A nanobody against the sulfurtransferase subunit TusB

The binder covers a patch of Alteromonas TusB, a sulfurtransferase complex subunit, where a helix runs through a short loop into a strand, with a second loop and strand alongside. The patch offers nonpolar side chains, exposed backbone and a few polar or charged groups.

Target sequence: MLINITQAKLDTRQKTLITAALLHNATTSIVFSGDGAYAHVVEQAFLAECVSKSNAESVLHVHVIKEDATARGVTLSQAVNPLDYQGFAALTSTFNQMVTF

Starting nanobody (VHH): EVQLAESGGGLVEPGGSLRLSCAASGRTSGIIKTGWGRQAPGKQRELVATIDSDGSIYYVDSVKGRFTISRDNAKNTVYLQMNSLKPEDTAVYYCNAYYLEKPWTTEISWGQGTQVTVSS

Predicted complex (target, then binder):
């Protein structure tokens, strides 16, 4: 399942949906795009929690759109996989489901 | 990334024993869980046994009491001791590692597989 995060923060409902995706999908990919570039810094504690809920039957990948981070002056964490927009388009073609927050 | 190499498969009579080995190499410090899956012809791959970094162990019911998973951390090697083998244990056995590639990226690697055949 692909989850595109475009908001600078996540609310409890959105965090619950992400946790449910981890429990029910073999691969959960999170992409921080647009204002979501801020969220990958703001939500570090939640991302650590997601890693702890990942397992061999449910792997987690976290990406940030590097153009969006650059445009906002956000330094990319070493913890994420940077993508360009072409890389994002390629990633979306590998998933049957995409959710945008 | 983590690379995995299995060994120890072969042909054995019903009631016999085999010991599988899985040597891990690469960035092994991030390994969270190691285990074994198997795939019989025409069937989906199924989980057989796992061992977590904290030592927690799981077995699928069909192998409980017959198979034992163990780990040698100094050698980055996981073993599957298979006793009281039955024809229904015939499969390709795959080692796997679930590991932290980056702080927010978890991955699973699978080995190439080793054939186990239990036949009269």
């Amino acid at each position: 399942m692909l989850i595109n995060i475009t908001q600078a923060k996540l609310d409890t409902r959105q965090k619950t949906l992400i946790t449910a995706a981890l429990l029910h999908n073999a691969t959960t990919s999170i992409v921080f795009s647009g204002d979501g570039a801020y969220a990958h810094v703001v939500e570090q504690a939640f991302l650590a929690e997601c890693v702890s809920k990942s397992n061999a039957e449910s792997v987690l990948h976290v990406h940030v759109i590097k153009e969006d981070a650059t445009a906002r002056g956000v330094t990319l964490s070493q913890a994420v996989n940077p993508l360009d927009y072409q890389g994002f388009a390629a990633l979306t073609s590998t998933f049957n489901q995409m959710v945008t927050f | 990334e983590v690379q995995l190499a299995e060994s120890g498969g072969g042909l054995v009579e019903p009631g016999g024993s085999l010991r599988l080995s899985c040597a891990a190499s690469g960035r092994t410090s991030g390994i969270i869980k190691t285990g074994w899956g198997r795939q019989a012809p025409g069937k989906q791959r199924e989980l057989v046994a796992t061992i977590d970094s904290d030592g927690s162990i799981y077995y699928v019911d069909s192998v409980k009491g017959r198979f034992t998973i163990s780990r040698d951390n100094a050698k980055n090697t996981v073993y599957l001791q298979m006793n009281s083998l039955k024809p229904e244990d015939t499969a390709v056995y795959y080692c796997n590692a679930y590991y932290l590639e980056k702080p927010w990226t978890t991955e699973i690697s699978w080995g190439q597989g080793t054939q186990v055949t239990v036949s009269s």

All structures and binding outcomes here are computed, and none is measured. Numbering runs sequentially along each chain and follows no antibody scheme. The starting binder makes its contacts through CDR3, its third binding loop. Each mutant is built on the working design, the best so far, and compared with it.

The first mutant swaps Pro103 to Glu and Trp104 to Phe, both in CDR3. The proline rests on target Ala79. The tryptophan lies among target Gln44, Leu47, Val51, Val62, Ala79 and Val80, and shares a backbone hydrogen bond with Ala79. By prediction, this mutant may well bind more tightly than the start, and it becomes the working design. Glu103 still touches Ala79, while Phe104 keeps the backbone bond and trades target Val80 for Ala48. Binder Thr105 gains a hydrogen bond to the backbone of target Val62. The smaller ring may fit this largely nonpolar pocket better, though the pair does not separate the swaps.

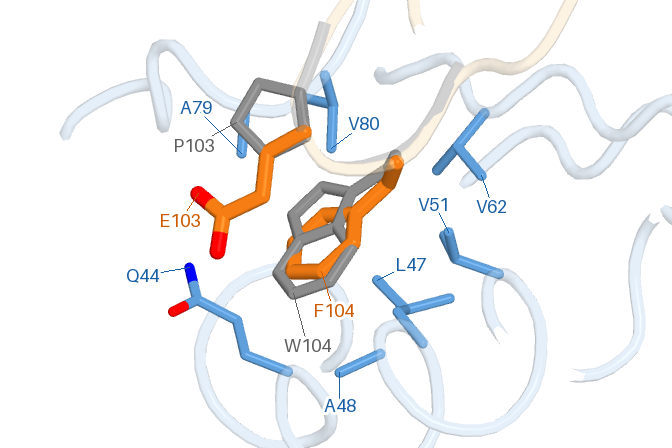
Trp104 to Phe and Pro103 to Glu near target Leu47, Ala48, Val51 and Ala79, with old side chains gray, new ones orange and target residues blue. These views use one predicted model apiece and draw its polar contacts as dashes; the text follows the consensus of the predictions, so the two can differ.

Next come Tyr98 to Val and Glu103 to Ile. The tyrosine hydrogen-bonds to target Ser54 and Asn55 and lies against Ala56 and Val59, and the glutamate touches target Ala79. Computed affinity is on par with the working design, so neither swap is kept. Val98 reaches only Asn55 and Ala56, Ile103 stays on Ala79, and binder Lys33 gains bonds to the backbone of target Ser52 and Ser54. The tyrosine's hydrogen bonds appear dispensable, or else the gains offset their loss.

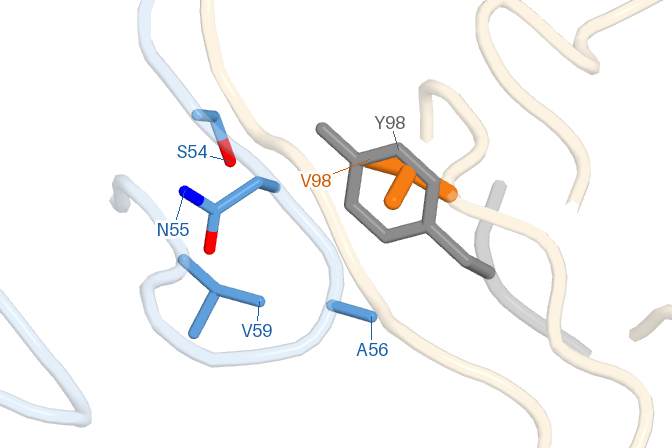
Tyr98 to Val beside target Ser54, Asn55, Ala56 and Val59.

Ile108 to Ala shortens a side chain late in CDR3 that leans on target Ala56 and Val59. The mutant is predicted to bind far better, and the swap is carried forward. Ala108 touches only Ala56. Binder Lys33 bonds to the backbone of target Ser52 and Ser54, binder Leu47 meets target Asn55, and binder Tyr98 loses its bonds to Ser54 and Asn55. Removing bulk plausibly lets this target loop settle against more of the nanobody.

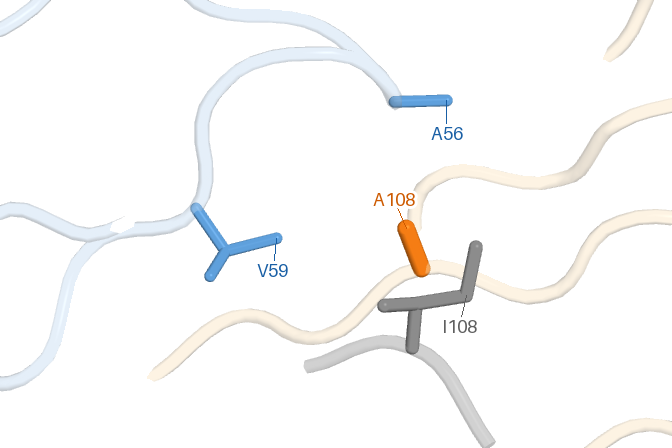
Ile108 to Ala beside target Ala56 and Val59.

Tyr98 to Leu replaces a ring that now lies along target Ser54, Asn55 and Ala56 and bonds to the backbone of Val51. After this swap the modelled binder likely binds tighter, and Leu98 joins the working design. The leucine touches Ser54 and Asn55, and Arg45 in the binder's framework gains a salt bridge to target Glu57. A compact nonpolar side chain may suit this loop, although the gain could also come through the salt bridge.

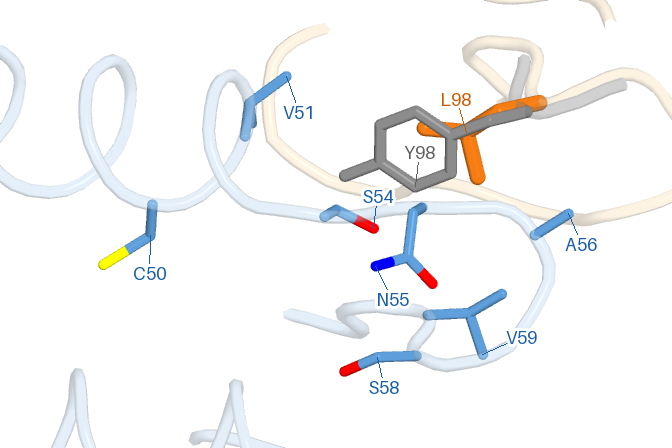
Tyr98 to Leu among target Val51, Ser54, Asn55 and Ala56.

Lys33 to Gly, in CDR1, is paired with Leu100 to Tyr, in CDR3. The lysine bonds to the backbone of target Ser52 and Ser54, while the leucine only grazes target Val51. This mutant may well bind far less tightly, according to the prediction, and is dropped. It finds no reliable placement, so new contacts cannot be read. Losing the lysine's bonds at the end of the target helix is one possible cause, but glycine's flexibility or tyrosine's bulk could also be responsible.

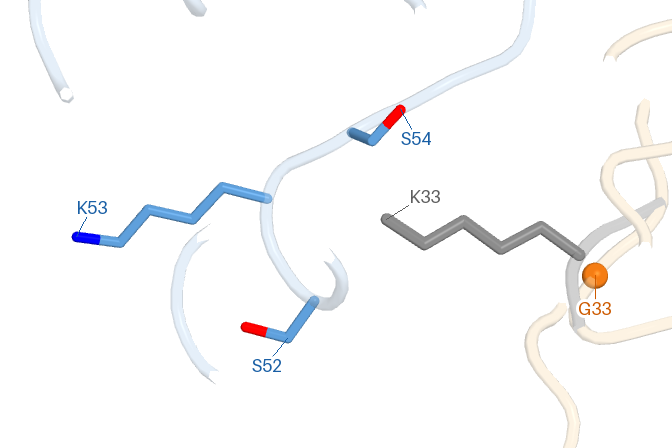
Lys33 to Gly, laid onto the earlier design's pose, near target Ser52, Lys53 and Ser54.

Asn96 to Tyr and Thr106 to Phe put two rings into CDR3. The asparagine touches target Ala56. The threonine hydrogen-bonds to target Ser54 and holds the backbone of target Leu60 through both its hydroxyl and its own backbone. Computed affinity declines sharply, and the working design stands. Again the binder cannot be placed with confidence. Phenylalanine lacks the hydroxyl and may crowd the target strand, but Tyr96 could share the blame.

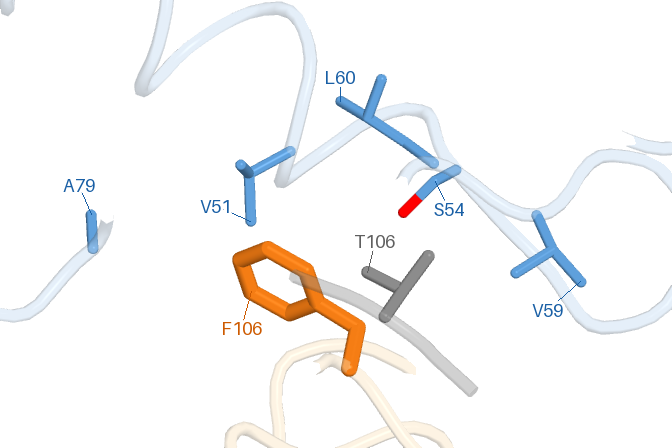
Thr106 to Phe near target Val51, Ser54, Val59 and Leu60.

Another mutant combines Lys102 to Tyr with Thr106 to Val. The lysine lies along target Ala79, Val80 and Asn81 and bonds to the Val80 backbone, while the threonine links target Ser54 and Leu60. The mutant is predicted to bind worse and is set aside. Tyr102 covers the same residues but bonds to Asn81, which loses its bond to binder Thr105. Val106 touches target Val59 and keeps the backbone pairing with Leu60, without the side-chain bonds. Valine is close to threonine in shape, so the missing hydroxyl is a reasonable suspect, though it is not isolated.

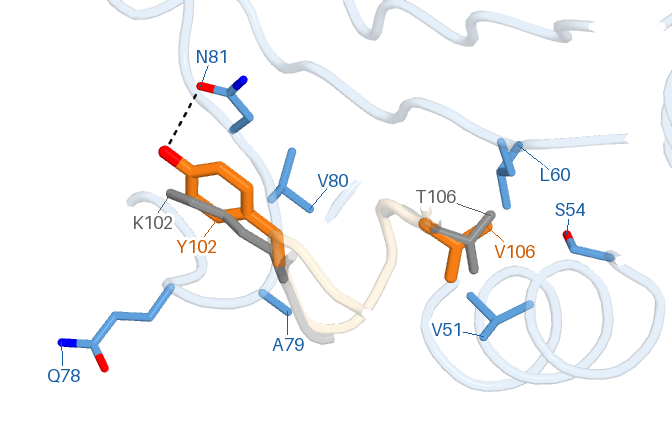
Lys102 to Tyr and Thr106 to Val with target Ser54, Leu60, Ala79, Val80 and Asn81.

Phe104 to Ile replaces the ring lodged among target Gln44, Leu47, Ala48, Val51, Val62 and Ala79. After this swap the binder is expected to bind far more loosely, so Phe104 stays. Isoleucine picks up target Val80 but loses Gln44, Ala48 and the backbone bond to Ala79. Being nonpolar is apparently not enough, as the shorter, branched side chain covers less of the helix.

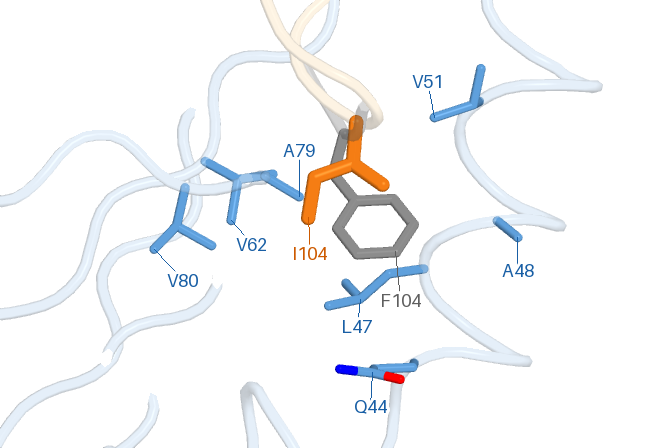
Phe104 to Ile among target Gln44, Leu47, Ala48, Val62 and Ala79.

Asn96 to Lys and Leu98 to Phe both face the target loop, where the asparagine touches Ala56 and the leucine touches Ser54 and Asn55. Taken together, they may well leave predicted binding much weaker, and neither is kept. Lys96 forms a salt bridge with target Glu57, and Phe98 adds contact with Ala56. However, binder Arg45 loses its own bridge to Glu57, and binder Lys33 loses its bonds to the target backbone. The new contacts seem to displace more useful ones.

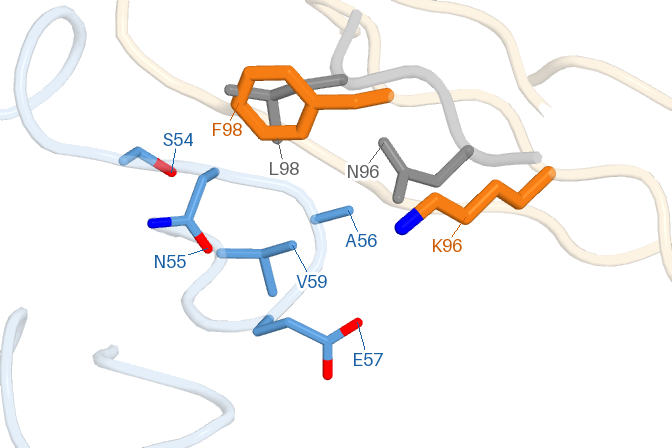
Leu98 to Phe and Asn96 to Lys beside target Ser54, Asn55, Ala56 and Glu57.

Phe104 to Trp returns the starting residue to the pocket, where phenylalanine spans from target Ala48 to Ala79. Computed affinity declines relative to the working design, which is unchanged. Tryptophan keeps the backbone bond but exchanges Ala48 for target Val80. The larger ring probably fits less well, which suggests that Phe104 contributed to the first mutant's gain.

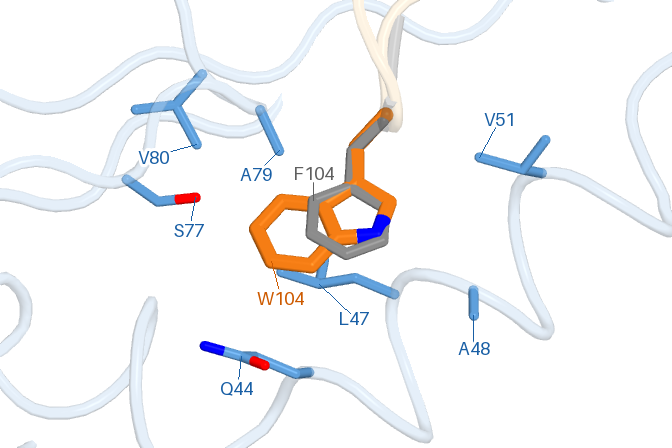
Phe104 to Trp among target Gln44, Leu47, Ala48, Ala79 and Val80.

Ala108 to Glu places a longer, charged side chain where a methyl group touches target Ala56. The mutant is predicted to bind worse, and alanine stays. Glu108 bonds to the backbone of target Glu57 and touches Val59. In the binder's framework, though, Leu47 leaves target Asn55 and Glu57, and Trp110 loses its bond to the Ala56 backbone. As with isoleucine, bulk here seems to hold the target loop away from the framework.

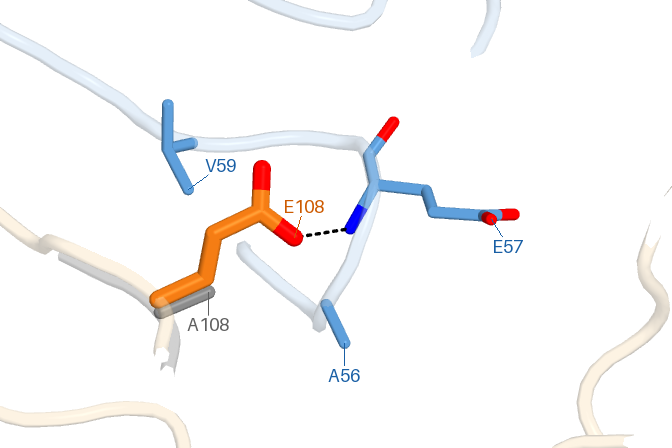
Ala108 to Glu beside target Ala56, Glu57 and Val59.

Asn96 to Trp comes with Phe104 to Ser, changing both the contact with target Ala56 and the ring between the target's helix and strand. After these swaps the modelled binder likely binds more loosely, and both are discarded. Trp96 still touches only Ala56. Ser104 keeps target Val62, Ala79 and the backbone bond but loses the helix, which probably explains the decline. The penalty is milder than with Ile104, perhaps because the backbone bond survives or Trp96 compensates.

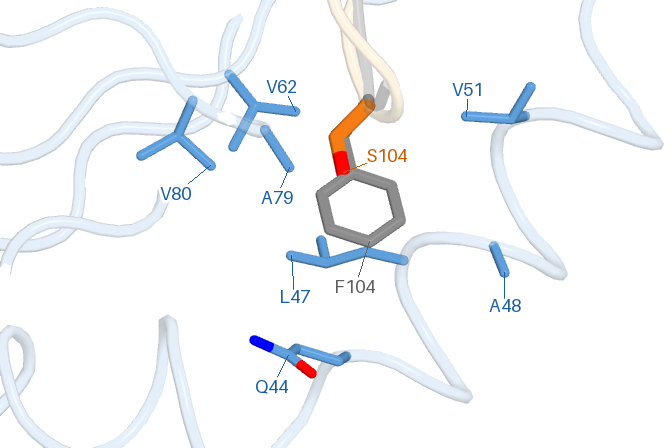
Phe104 to Ser among target Leu47, Val51, Val62 and Ala79.

Thr105 to Asn changes a CDR3 residue that rests against target His61 and hydrogen-bonds to target Asn81 and the Val62 backbone. Taken alone, the swap may well leave predicted binding as tight as before, and threonine is retained. Asparagine makes the same contacts, so either small polar side chain seems able to serve here.

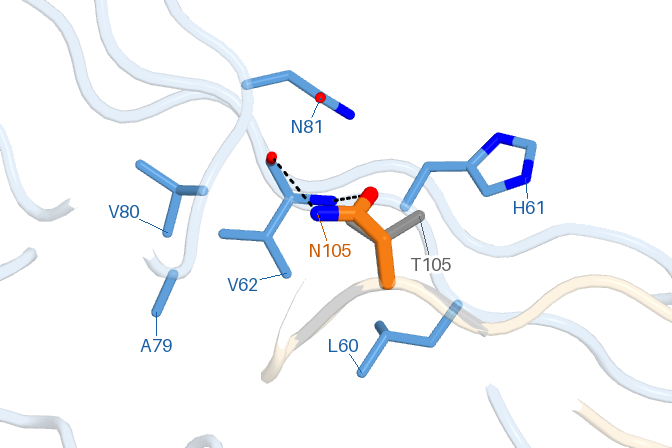
Thr105 to Asn beside target His61, Val62 and Asn81.

Lys102 to Phe removes a positive charge from beside target Ala79, Val80 and Asn81. Computed affinity is level with the working design, which keeps its lysine. The ring covers the same residues, although the bond to the Val80 backbone goes, as does that between binder Thr105 and Asn81. Covering this surface may matter more than charge. That tolerance also points tentatively to Val106 as the liability in its earlier pairing with Tyr102.

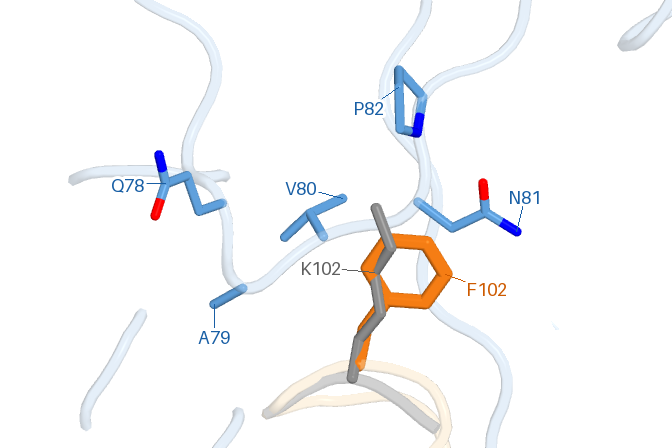
Lys102 to Phe along target Ala79, Val80 and Asn81.

Phe104 to Glu puts a carboxylate in place of the ring that touches target Leu47, Val51 and Val62. The mutant is predicted to bind far worse and is dropped. No trustworthy arrangement of the complex emerges. The likely reason is the cost of stripping water from a charge in a largely nonpolar pocket.

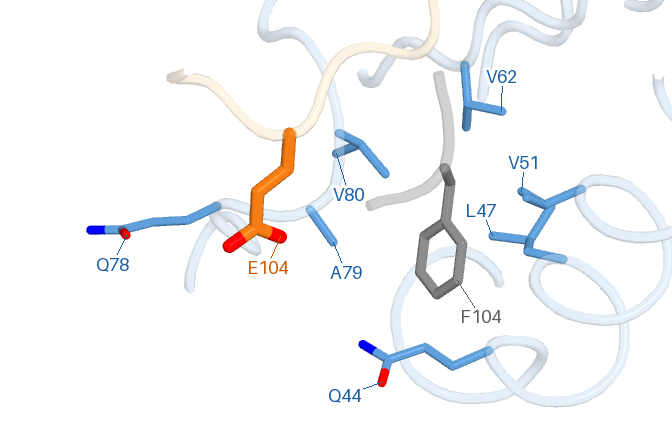
Phe104 to Glu, laid onto the earlier design's pose, among target Leu47, Val51, Val62 and Ala79.

Leu98 to Met substitutes an unbranched side chain for the one against target Ser54 and Asn55. After this swap the binder is expected to bind more loosely, so leucine stays. Methionine touches the same residues, while binder Thr106 no longer sits closely against Ser54. The contacts explain little here, though methionine's greater flexibility may carry a cost.

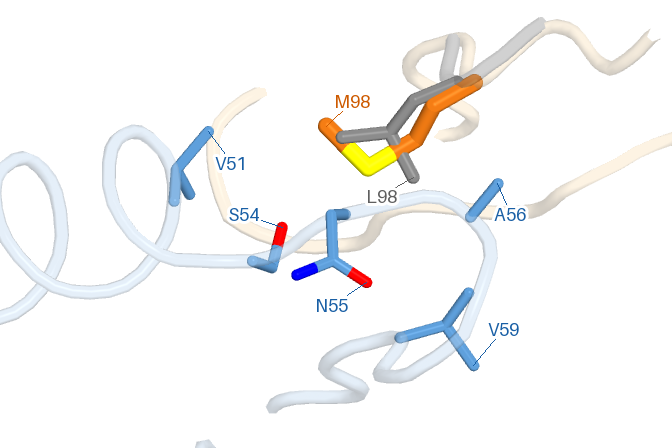
Leu98 to Met near target Val51, Ser54, Asn55 and Ala56.

The best design overall carries Tyr98 to Leu, Pro103 to Glu, Trp104 to Phe and Ile108 to Ala. It is predicted to bind far better than the start, with a confidently modelled interface.

Final sequence: EVQLAESGGGLVEPGGSLRLSCAASGRTSGIIKTGWGRQAPGKQRELVATIDSDGSIYYVDSVKGRFTISRDNAKNTVYLQMNSLKPEDTAVYYCNALYLEKEFTTEASWGQGTQVTVSS

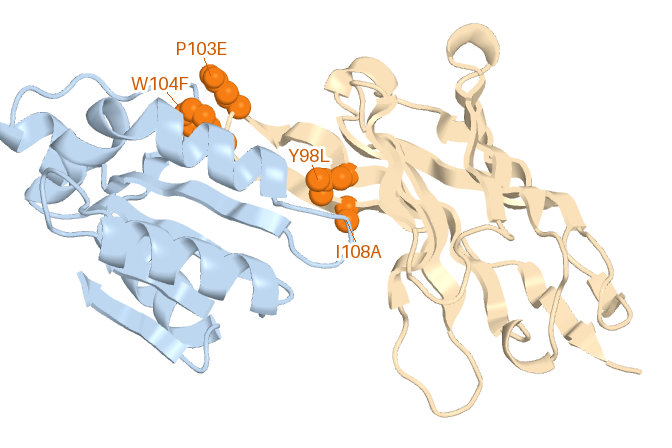
The whole final complex, with the target pale blue, the binder pale orange and side chains that differ from the start as orange spheres.

Against this target, the predictions favor a CDR3 anchored by phenylalanine at 104, which fills the pocket between helix and strand while its backbone pairs with target Ala79. Beside it they favor small hydrogen-bonding residues: threonine or asparagine at 105 and, on evidence from paired swaps only, threonine at 106. Binder Glu107 bonds to target His61 but is untested. Position 102 accepts lysine or phenylalanine, and 103 also appears tolerant.

Along the target loop from Ser54 to Glu57, the predictions favor alanine at 108 and leucine at 98, which seem to leave room for binder Lys33, Arg45, Leu47 and Trp110 to engage. They disfavor a charged, shorter or oversized side chain at 104, bulk at 108, and methionine or tyrosine at 98. Larger residues at 96 and glycine at 33 appear only in pairs that fare worse, so they warrant caution. A new hydrogen bond or salt bridge to this loop is not favored when it costs the contacts made by CDR1 and the framework.